The target was an MbcA/ParS/Xre antitoxin family protein from Pectobacterium.

Target sequence: MLSQVGNAAYAIEQAVALCEGDVSLAERWLSEPNRALEWKTPAEMLSSQSGIDEVLRLIKQLQHGVYR

Starting antibody Fv, numbered sequentially along each chain: VH: QVELVQSGAEVKKPGESLKISCKGSGYTSNKQWIGWVRQAPGKGLEWMGEISLDDSEIEYSPSFQGQVTISADKSISTAYLQWSSLKASDTAMYYCARPFFNFPGFEYWGQGTLVTVSS VL: DIALTQPASVSGSPGQSITISCTGTSSDVGEYAGLSWYQQHPGKAPKLMIYEVNKRLSGVSNRFSGSKSGNTASLTISGLQAEDEADYYCSSYIKSVKERVFGGGTKLTVL

Predicted starting complex, target first:
Amino acid sequence: MLSQVGNAAYAIEQAVALCEGDVSLAERWLSEPNRALEWKTPAEMLSSQSGIDEVLRLIKQLQHGVYR
Amino acid sequence: QVELVQSGAEVKKPGESLKISCKGSGYTSNKQWIGWVRQAPGKGLEWMGEISLDDSEIEYSPSFQGQVTISADKSISTAYLQWSSLKASDTAMYYCARPFFNFPGFEYWGQGTLVTVSS
Amino acid sequence: DIALTQPASVSGSPGQSITISCTGTSSDVGEYAGLSWYQQHPGKAPKLMIYEVNKRLSGVSNRFSGSKSGNTASLTISGLQAEDEADYYCSSYIKSVKERVFGGGTKLTVL
């Protein structure tokens, strides 16, 4: 429940939500180097709690600025 | 869906100032980096610099540092490229481009703005 | 001094395979963020074809493939067609100096 695995799953779920339910697009986003993450991929960040928190913060920033 | 629309072609004389624009639309357009790429007639692509519309952070190519000004107005998702004093050697096609999200590659390109500087 | 070096021109006949190289100078190509390949037909904006060394953008033919060995990335076009005649650029973001760079470009001629 409070495991790192459960928190990583939540981050992946939020990435899918960022991509409006498009799983393929979310997988692309998760697997690509990201400038806001100092060119690490979101997926590789999910191996630690601090990385998970950083990815969730980035997702929130992108959602805040999107058209919906 | 993502589009970059650039301002129209310009014919100028040496010494004149110029500001050209690139307006983005579509998903997350006010959060992304927009880059400027120069292509002199018959020549290759040259990265000039890029700006984050999120926080206005700017990165310049050393070759263009101090030669142009890159700026943005994020309220209208627009980036600008500006010269205070044009030279004949500034004659080129100028493209704006942006990634999908914060990817390293430029997935979306504007149509280009041709700038001609001649006496 | 950061540069990506490409041959000025490459040619091939329809149906053949050709390879375009992109070699880094003082940094390994592996230090680059998202080594990409762009195709540019005359009068058109560049089009992203390959990103992250070897990933094709959606809608790009599987005749286009990318690879890397040491300090050199390669774009391979198999089953060459007349429409492949264009200029090709590699590009990357160099993390250590926060600069984007394009290679000098390669003109592909289909004979």

All structures and binding changes here were predicted by a computational model, not measured.

## Step 1: heavy-chain K31S and N102Q

Together, heavy-chain K31S in CDR-H1 and N102Q in CDR-H3 were computed to be unfavorable. Heavy-chain K31 had rested against target G65, while N102 had lain against target R35 and shared a backbone hydrogen bond with it. The variant could not be placed reliably on the target, so neither mutation could be singled out. The starting design remained the baseline.

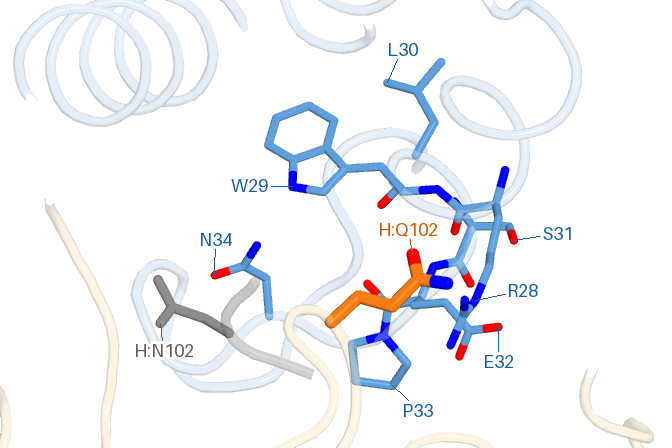
Heavy-chain N102Q is overlaid on the baseline pose, with the old side chain gray, the new one orange and target residues R28 through N34 blue. In every panel, a dashed line is a polar contact in that particular model; the text counts only contacts that most of the models share.

## Step 2: light-chain Y93W

Light-chain Y93W, in CDR-L3, was expected to reduce affinity and was dropped. The tyrosine had packed against target W39, but no dependable pose emerged with tryptophan. Its larger double ring may have been too bulky for that space.

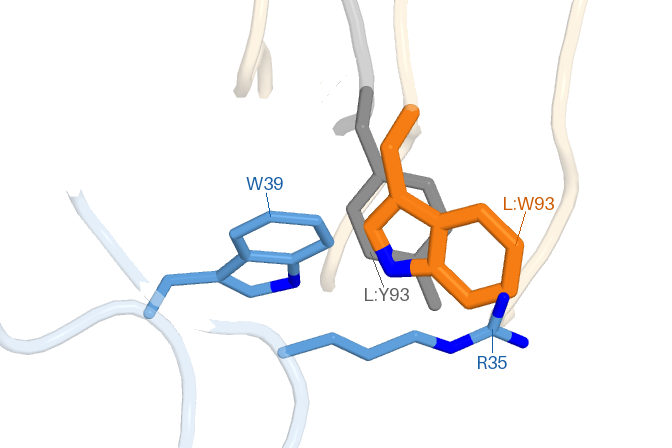
Light-chain Y93W is shown with target R35 and W39.

## Step 3: heavy-chain N102Q

Made alone, heavy-chain N102Q was predicted to be harmful, and the baseline stood. The asparagine had paired backbone to backbone with target R35, whereas the glutamine variant's placement was uncertain. Glutamine carries the same amide on a longer side chain, and the extra length may have disturbed this close approach.

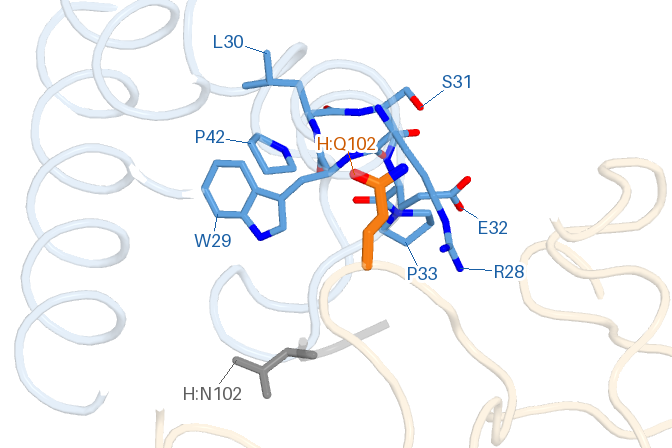
Heavy-chain N102Q is superimposed on the baseline pose near target R28 through P33 and P42.

## Step 4: heavy-chain F100V and light-chain E52D

Combining heavy-chain F100V in CDR-H3 with light-chain E52D in CDR-L2 was computed to be unfavorable, so neither was kept. The phenylalanine had contacted target L25, and the glutamate had touched target P33 near the like-charged target E32. Both replacements were shorter and may have fallen out of reach, although there was no trustworthy pose to confirm this.

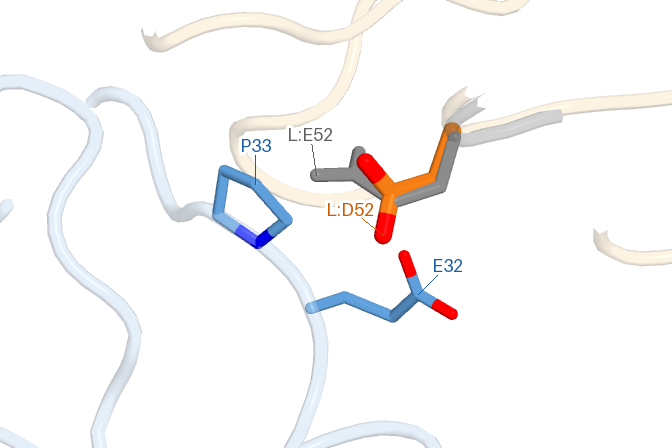
Light-chain E52D is laid onto the baseline pose beside target E32 and P33.

## Step 5: heavy-chain F103G

Heavy-chain F103G, in CDR-H3, was expected to enhance affinity greatly and became the baseline. The phenylalanine had pressed against target R28, W29 and E32, while glycine only grazed target P33 and W39. However, heavy-chain F100 now reached target R28 and W29. Removing one ring, and adding glycine's backbone freedom, probably let the loop seat its neighboring ring more fully.

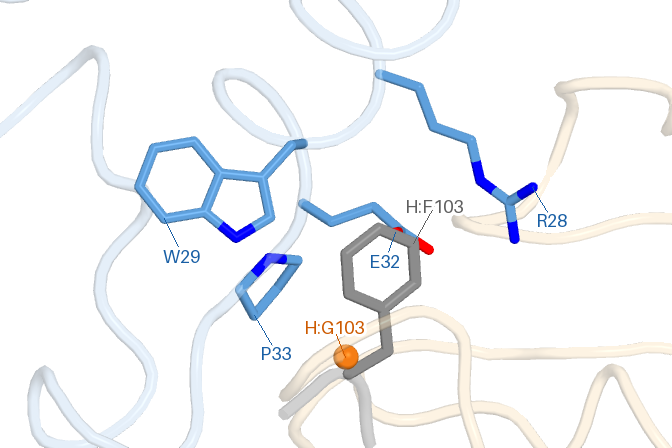
Heavy-chain F103G is shown among target R28, W29, E32 and P33.

## Step 6: heavy-chain F101Y

The CDR-H3 mutation heavy-chain F101Y was predicted to be harmful and was set aside. Phenylalanine had sat among the hydrophobic target residues L18, W29 and L62. With tyrosine the antibody took a different pose, in which the ring kept target L18 and W29 but exchanged L62 for C19 and L25. The original nonpolar site may have had no place for a hydroxyl.

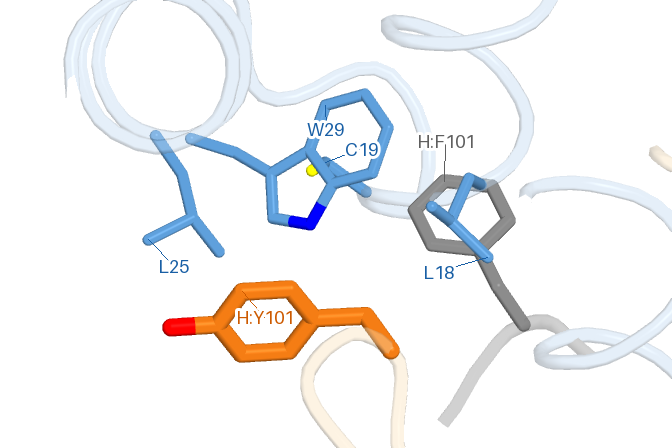
Heavy-chain F101Y is shown with target L18, C19, L25 and W29, with the old binder laid onto the new pose.

## Step 7: heavy-chain E107R

Reversing a CDR-H3 charge with heavy-chain E107R was computed to be strongly unfavorable. The glutamate had formed a salt bridge with target R28, and the variant yielded no credible pose. Arginine probably turned that attraction into repulsion. The baseline kept its glutamate.

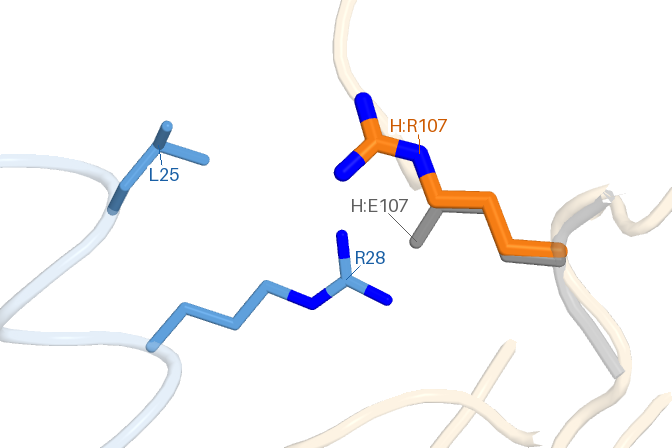
Heavy-chain E107R is overlaid on the baseline pose next to target L25 and R28.

## Step 8: heavy-chain F100M and light-chain Y93T

Heavy-chain F100M with light-chain Y93T was expected to reduce affinity sharply, and both were discarded. The phenylalanine had covered target L25, R28 and W29, and the tyrosine had met target W39. No reliable pose remained with flexible methionine and short threonine. Lost ring packing was a plausible cause, but each mutation's share was unknown.

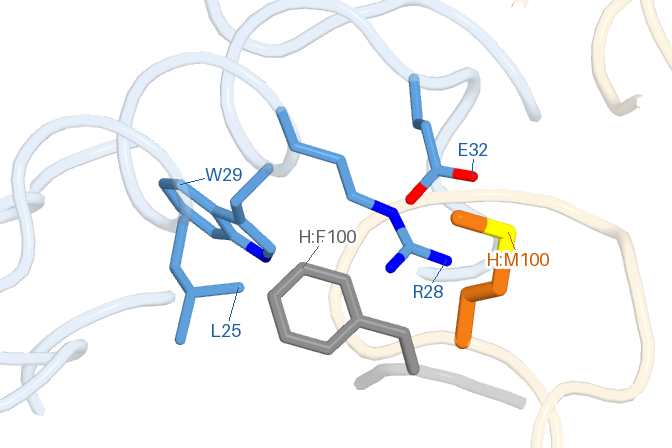
Heavy-chain F100M is superimposed on the baseline pose with target L25, R28, W29 and E32.

## Step 9: heavy-chain D54Y

In CDR-H2, heavy-chain D54Y was predicted to be helpful and joined the baseline. The aspartate had only brushed target G65, the tyrosine made no lasting target contact, and light-chain K55 lost a hydrogen bond to target S31. These contacts did not explain the gain. One possibility was that an unpaired negative charge at the edge of the interface had been costly.

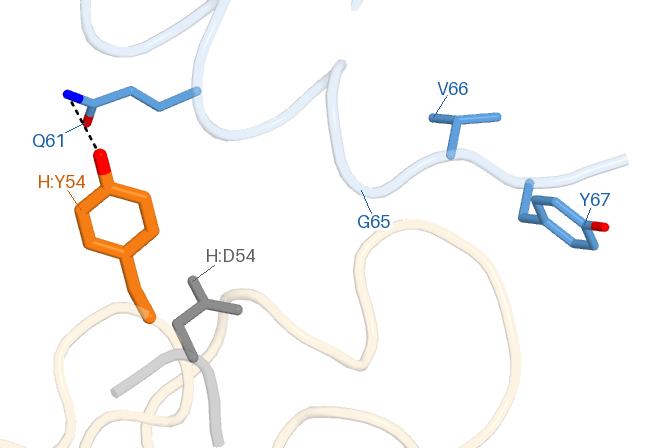
Heavy-chain D54Y is shown near target Q61, G65, V66 and Y67.

## Step 10: heavy-chain Y54E

Heavy-chain Y54E was computed to be highly unfavorable, so the tyrosine stayed. The pose shifted, but neither side chain touched the target consistently, leaving no direct explanation. Taken with the earlier aspartate, the result suggested that this position tolerated acidic residues poorly.

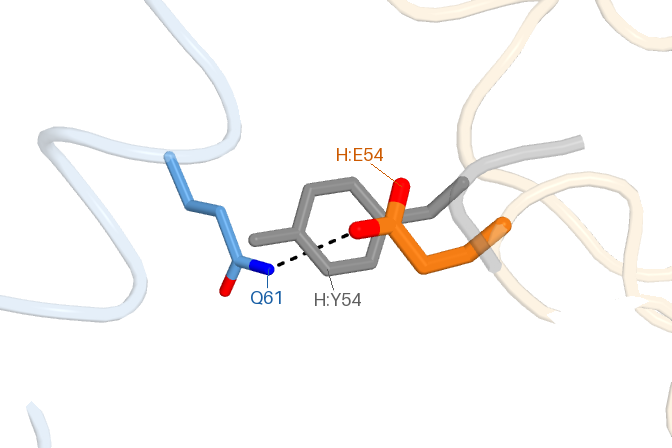
Heavy-chain Y54E is shown with target Q61.

## Step 11: light-chain K95V

Light-chain K95V, in CDR-L3, was expected to reduce affinity and was not retained. Valine touched target W39 just as lysine had, and light-chain Y51 gained a hydrogen bond to target E32. Heavy-chain P104, however, lost its packing against target E32 and W39. The cost may therefore have arisen indirectly, in the neighboring CDR-H3.

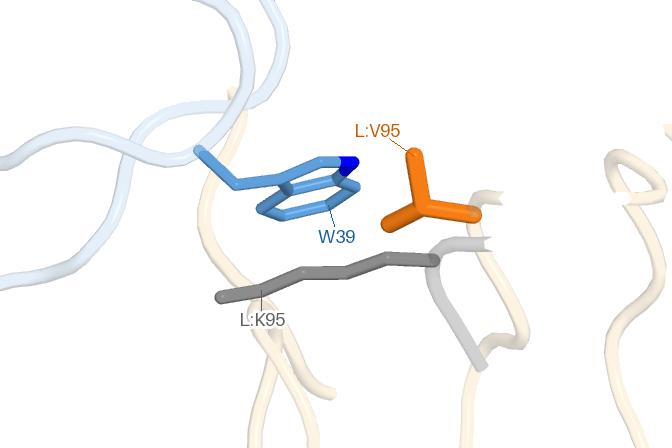
Light-chain K95V is shown beside target W39.

## Step 12: heavy-chain W33Q and light-chain A33L

The pairing of heavy-chain W33Q in CDR-H1 and light-chain A33L in CDR-L1 was predicted to be harmful, leaving the baseline unchanged. The positions kept their respective partners, target R35 and W39, but surrounding contacts rearranged. Heavy-chain Y54 reached target A36, heavy-chain P104 reached target P33, and light-chain Y93 hydrogen-bonded to target W39. Meanwhile, heavy-chain F101 left target L62, and light-chain E52 and K95 left target P33 and W39, respectively. The losses apparently outweighed the gains, though neither mutation was isolated.

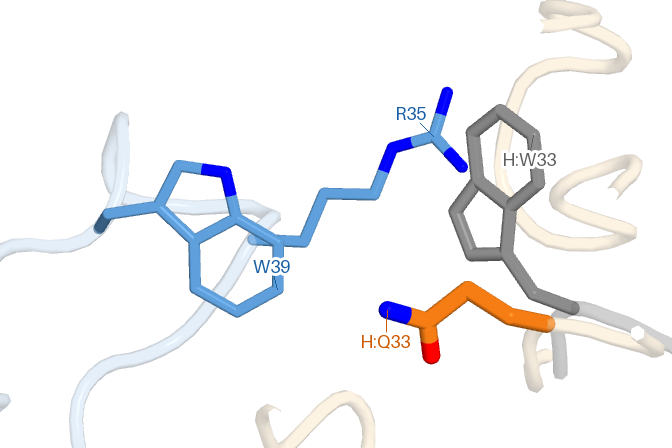
Heavy-chain W33Q is shown with target R35 and W39.

## Step 13: heavy-chain G105S and light-chain A33V

The pairing of heavy-chain G105S in CDR-H3 and light-chain A33V was computed to be favorable, and both entered the baseline. Serine, like glycine, only skimmed target E32. Valine kept alanine's contact with target W39 and added target P33. A modestly larger hydrophobic group may have filled that space better, but a contribution from serine could not be excluded.

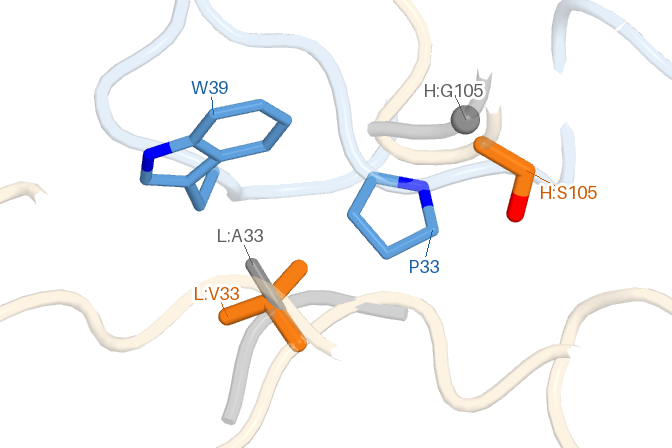
Light-chain A33V and heavy-chain G105S are shown with target P33 and W39.

## Step 14: heavy-chain G103D and light-chain Y93Q

Heavy-chain G103D plus light-chain Y93Q was predicted to be very harmful and was rejected. The glycine had lightly touched target E32, P33 and W39, and the tyrosine had leaned on target W39. The variant had no convincing pose. Aspartate might have crowded the loop or repelled target E32, and polar glutamine might have suited the tryptophan poorly, but their effects were inseparable.

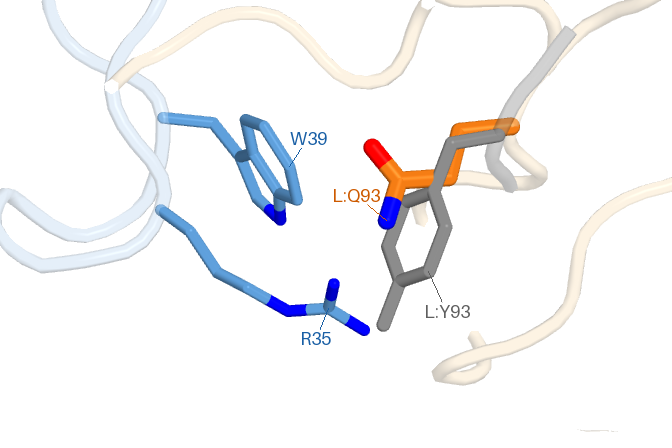
Light-chain Y93Q is laid onto the baseline pose near target R35 and W39.

## Step 15: light-chain Y93F

Light-chain Y93F was predicted to be harmless, with no clear gain to justify replacing the baseline. Phenylalanine retained the packing against target W39 and also touched target R35, while heavy-chain E59 lost its salt bridge to that arginine. The tyrosine hydroxyl seemed dispensable, or its loss was offset by the new packing.

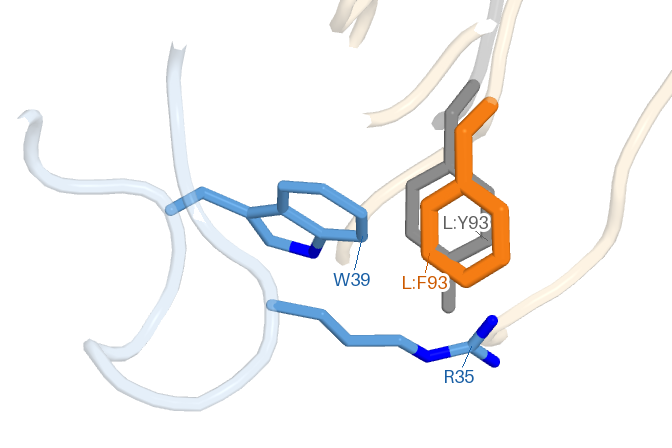
Light-chain Y93F is shown beside target R35 and W39.

## Step 16: heavy-chain W33Y

Heavy-chain W33Y was expected to reduce affinity, so the baseline kept tryptophan. Both rings lay against target R35, and the contacts alone did not account for the difference. The broader indole may have offered a better face for arginine's flat, positively charged guanidinium group.

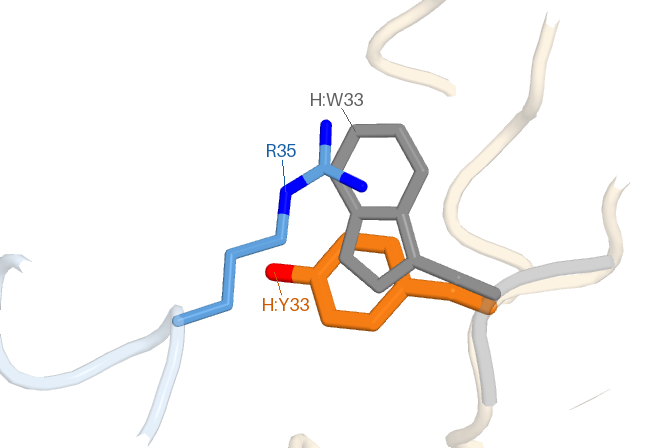
Heavy-chain W33Y is shown against target R35.

## Step 17: light-chain Y93L

Light-chain Y93L was computed to be roughly neutral and was not carried forward. Leucine still met target W39, although heavy-chain E59 lost its salt bridge to target R35 and light-chain K95 no longer packed against target W39. A hydrophobic side chain of moderate size appeared sufficient here, even without a ring.

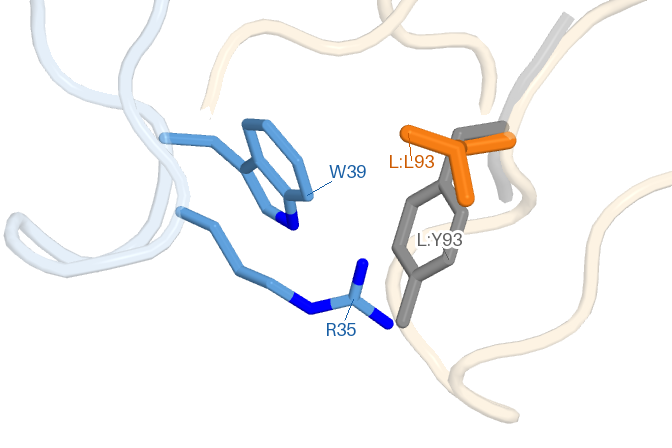
Light-chain Y93L is shown with target R35 and W39.

## Step 18: heavy-chain K31F and Y54F

Heavy-chain K31F and Y54F together were expected to leave affinity about the same, and the baseline held. Lysine had contacted target L62 and G65, whereas heavy-chain F31 contacted target A36, L58 and L62. Either ring at heavy-chain position 54 only grazed target Q61. Heavy-chain N102 gained packing against target N34, but heavy-chain F101 lost backbone hydrogen bonds to target W29 and N34, which may have canceled the added hydrophobic contact.

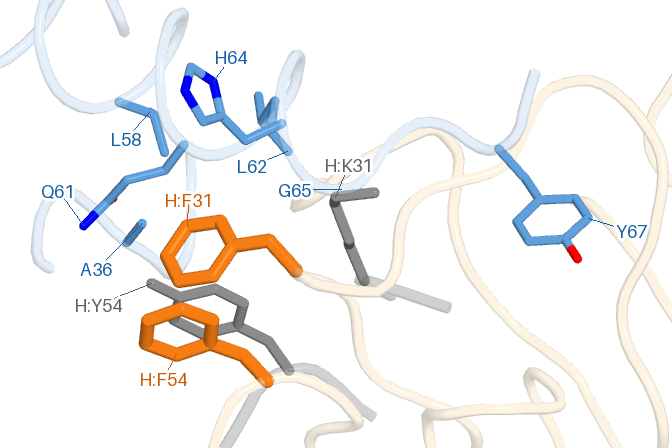
Heavy-chain K31F and Y54F are shown with target residues including A36, L58, Q61, L62 and G65.

## The resulting design

The best design was the baseline from step 13, carrying heavy-chain D54Y, F103G and G105S and light-chain A33V. Together these mutations were expected to enhance affinity greatly over the start, although the interface was predicted with only moderate confidence.

Final sequence: VH: QVELVQSGAEVKKPGESLKISCKGSGYTSNKQWIGWVRQAPGKGLEWMGEISLYDSEIEYSPSFQGQVTISADKSISTAYLQWSSLKASDTAMYYCARPFFNGPSFEYWGQGTLVTVSS VL: DIALTQPASVSGSPGQSITISCTGTSSDVGEYVGLSWYQQHPGKAPKLMIYEVNKRLSGVSNRFSGSKSGNTASLTISGLQAEDEADYYCSSYIKSVKERVFGGGTKLTVL

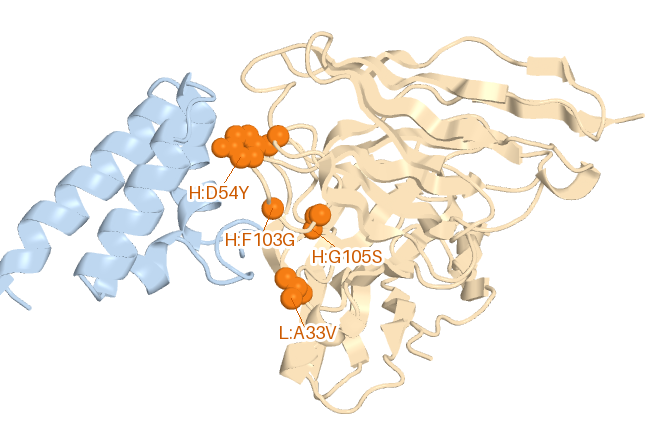
The whole final complex is shown with the target pale blue, the binder pale orange and the side chains that differ from the start as orange spheres.

## What the target wants from a binder

The predictions favored a hydrophobic CDR-H3 against the target's helices, with heavy-chain F100 on target L25, R28 and W29, and heavy-chain F101 on target L18, W29 and L62. Within that loop, they preferred phenylalanine to tyrosine at 101, asparagine to glutamine at 102 and, by a wide margin, glycine to phenylalanine at 103.

The favored interface also gave target arginines acidic partners. Heavy-chain E107 paired with target R28, while heavy-chain E50 and E59 paired with target R35, although the E59 bridge could be lost without a net penalty. Heavy-chain W33 also lay against target R35 and was preferred to tyrosine.

Around target W39, the predictions favored moderate hydrophobic bulk, with tyrosine, phenylalanine or leucine at light-chain 93. Valine at light-chain 33 was favored in combination with heavy-chain S105, and lysine was preferred to valine at light-chain 95. The predictions argued against tryptophan at light-chain 93, an acidic residue at heavy-chain 54, and arginine at heavy-chain 107 facing target R28.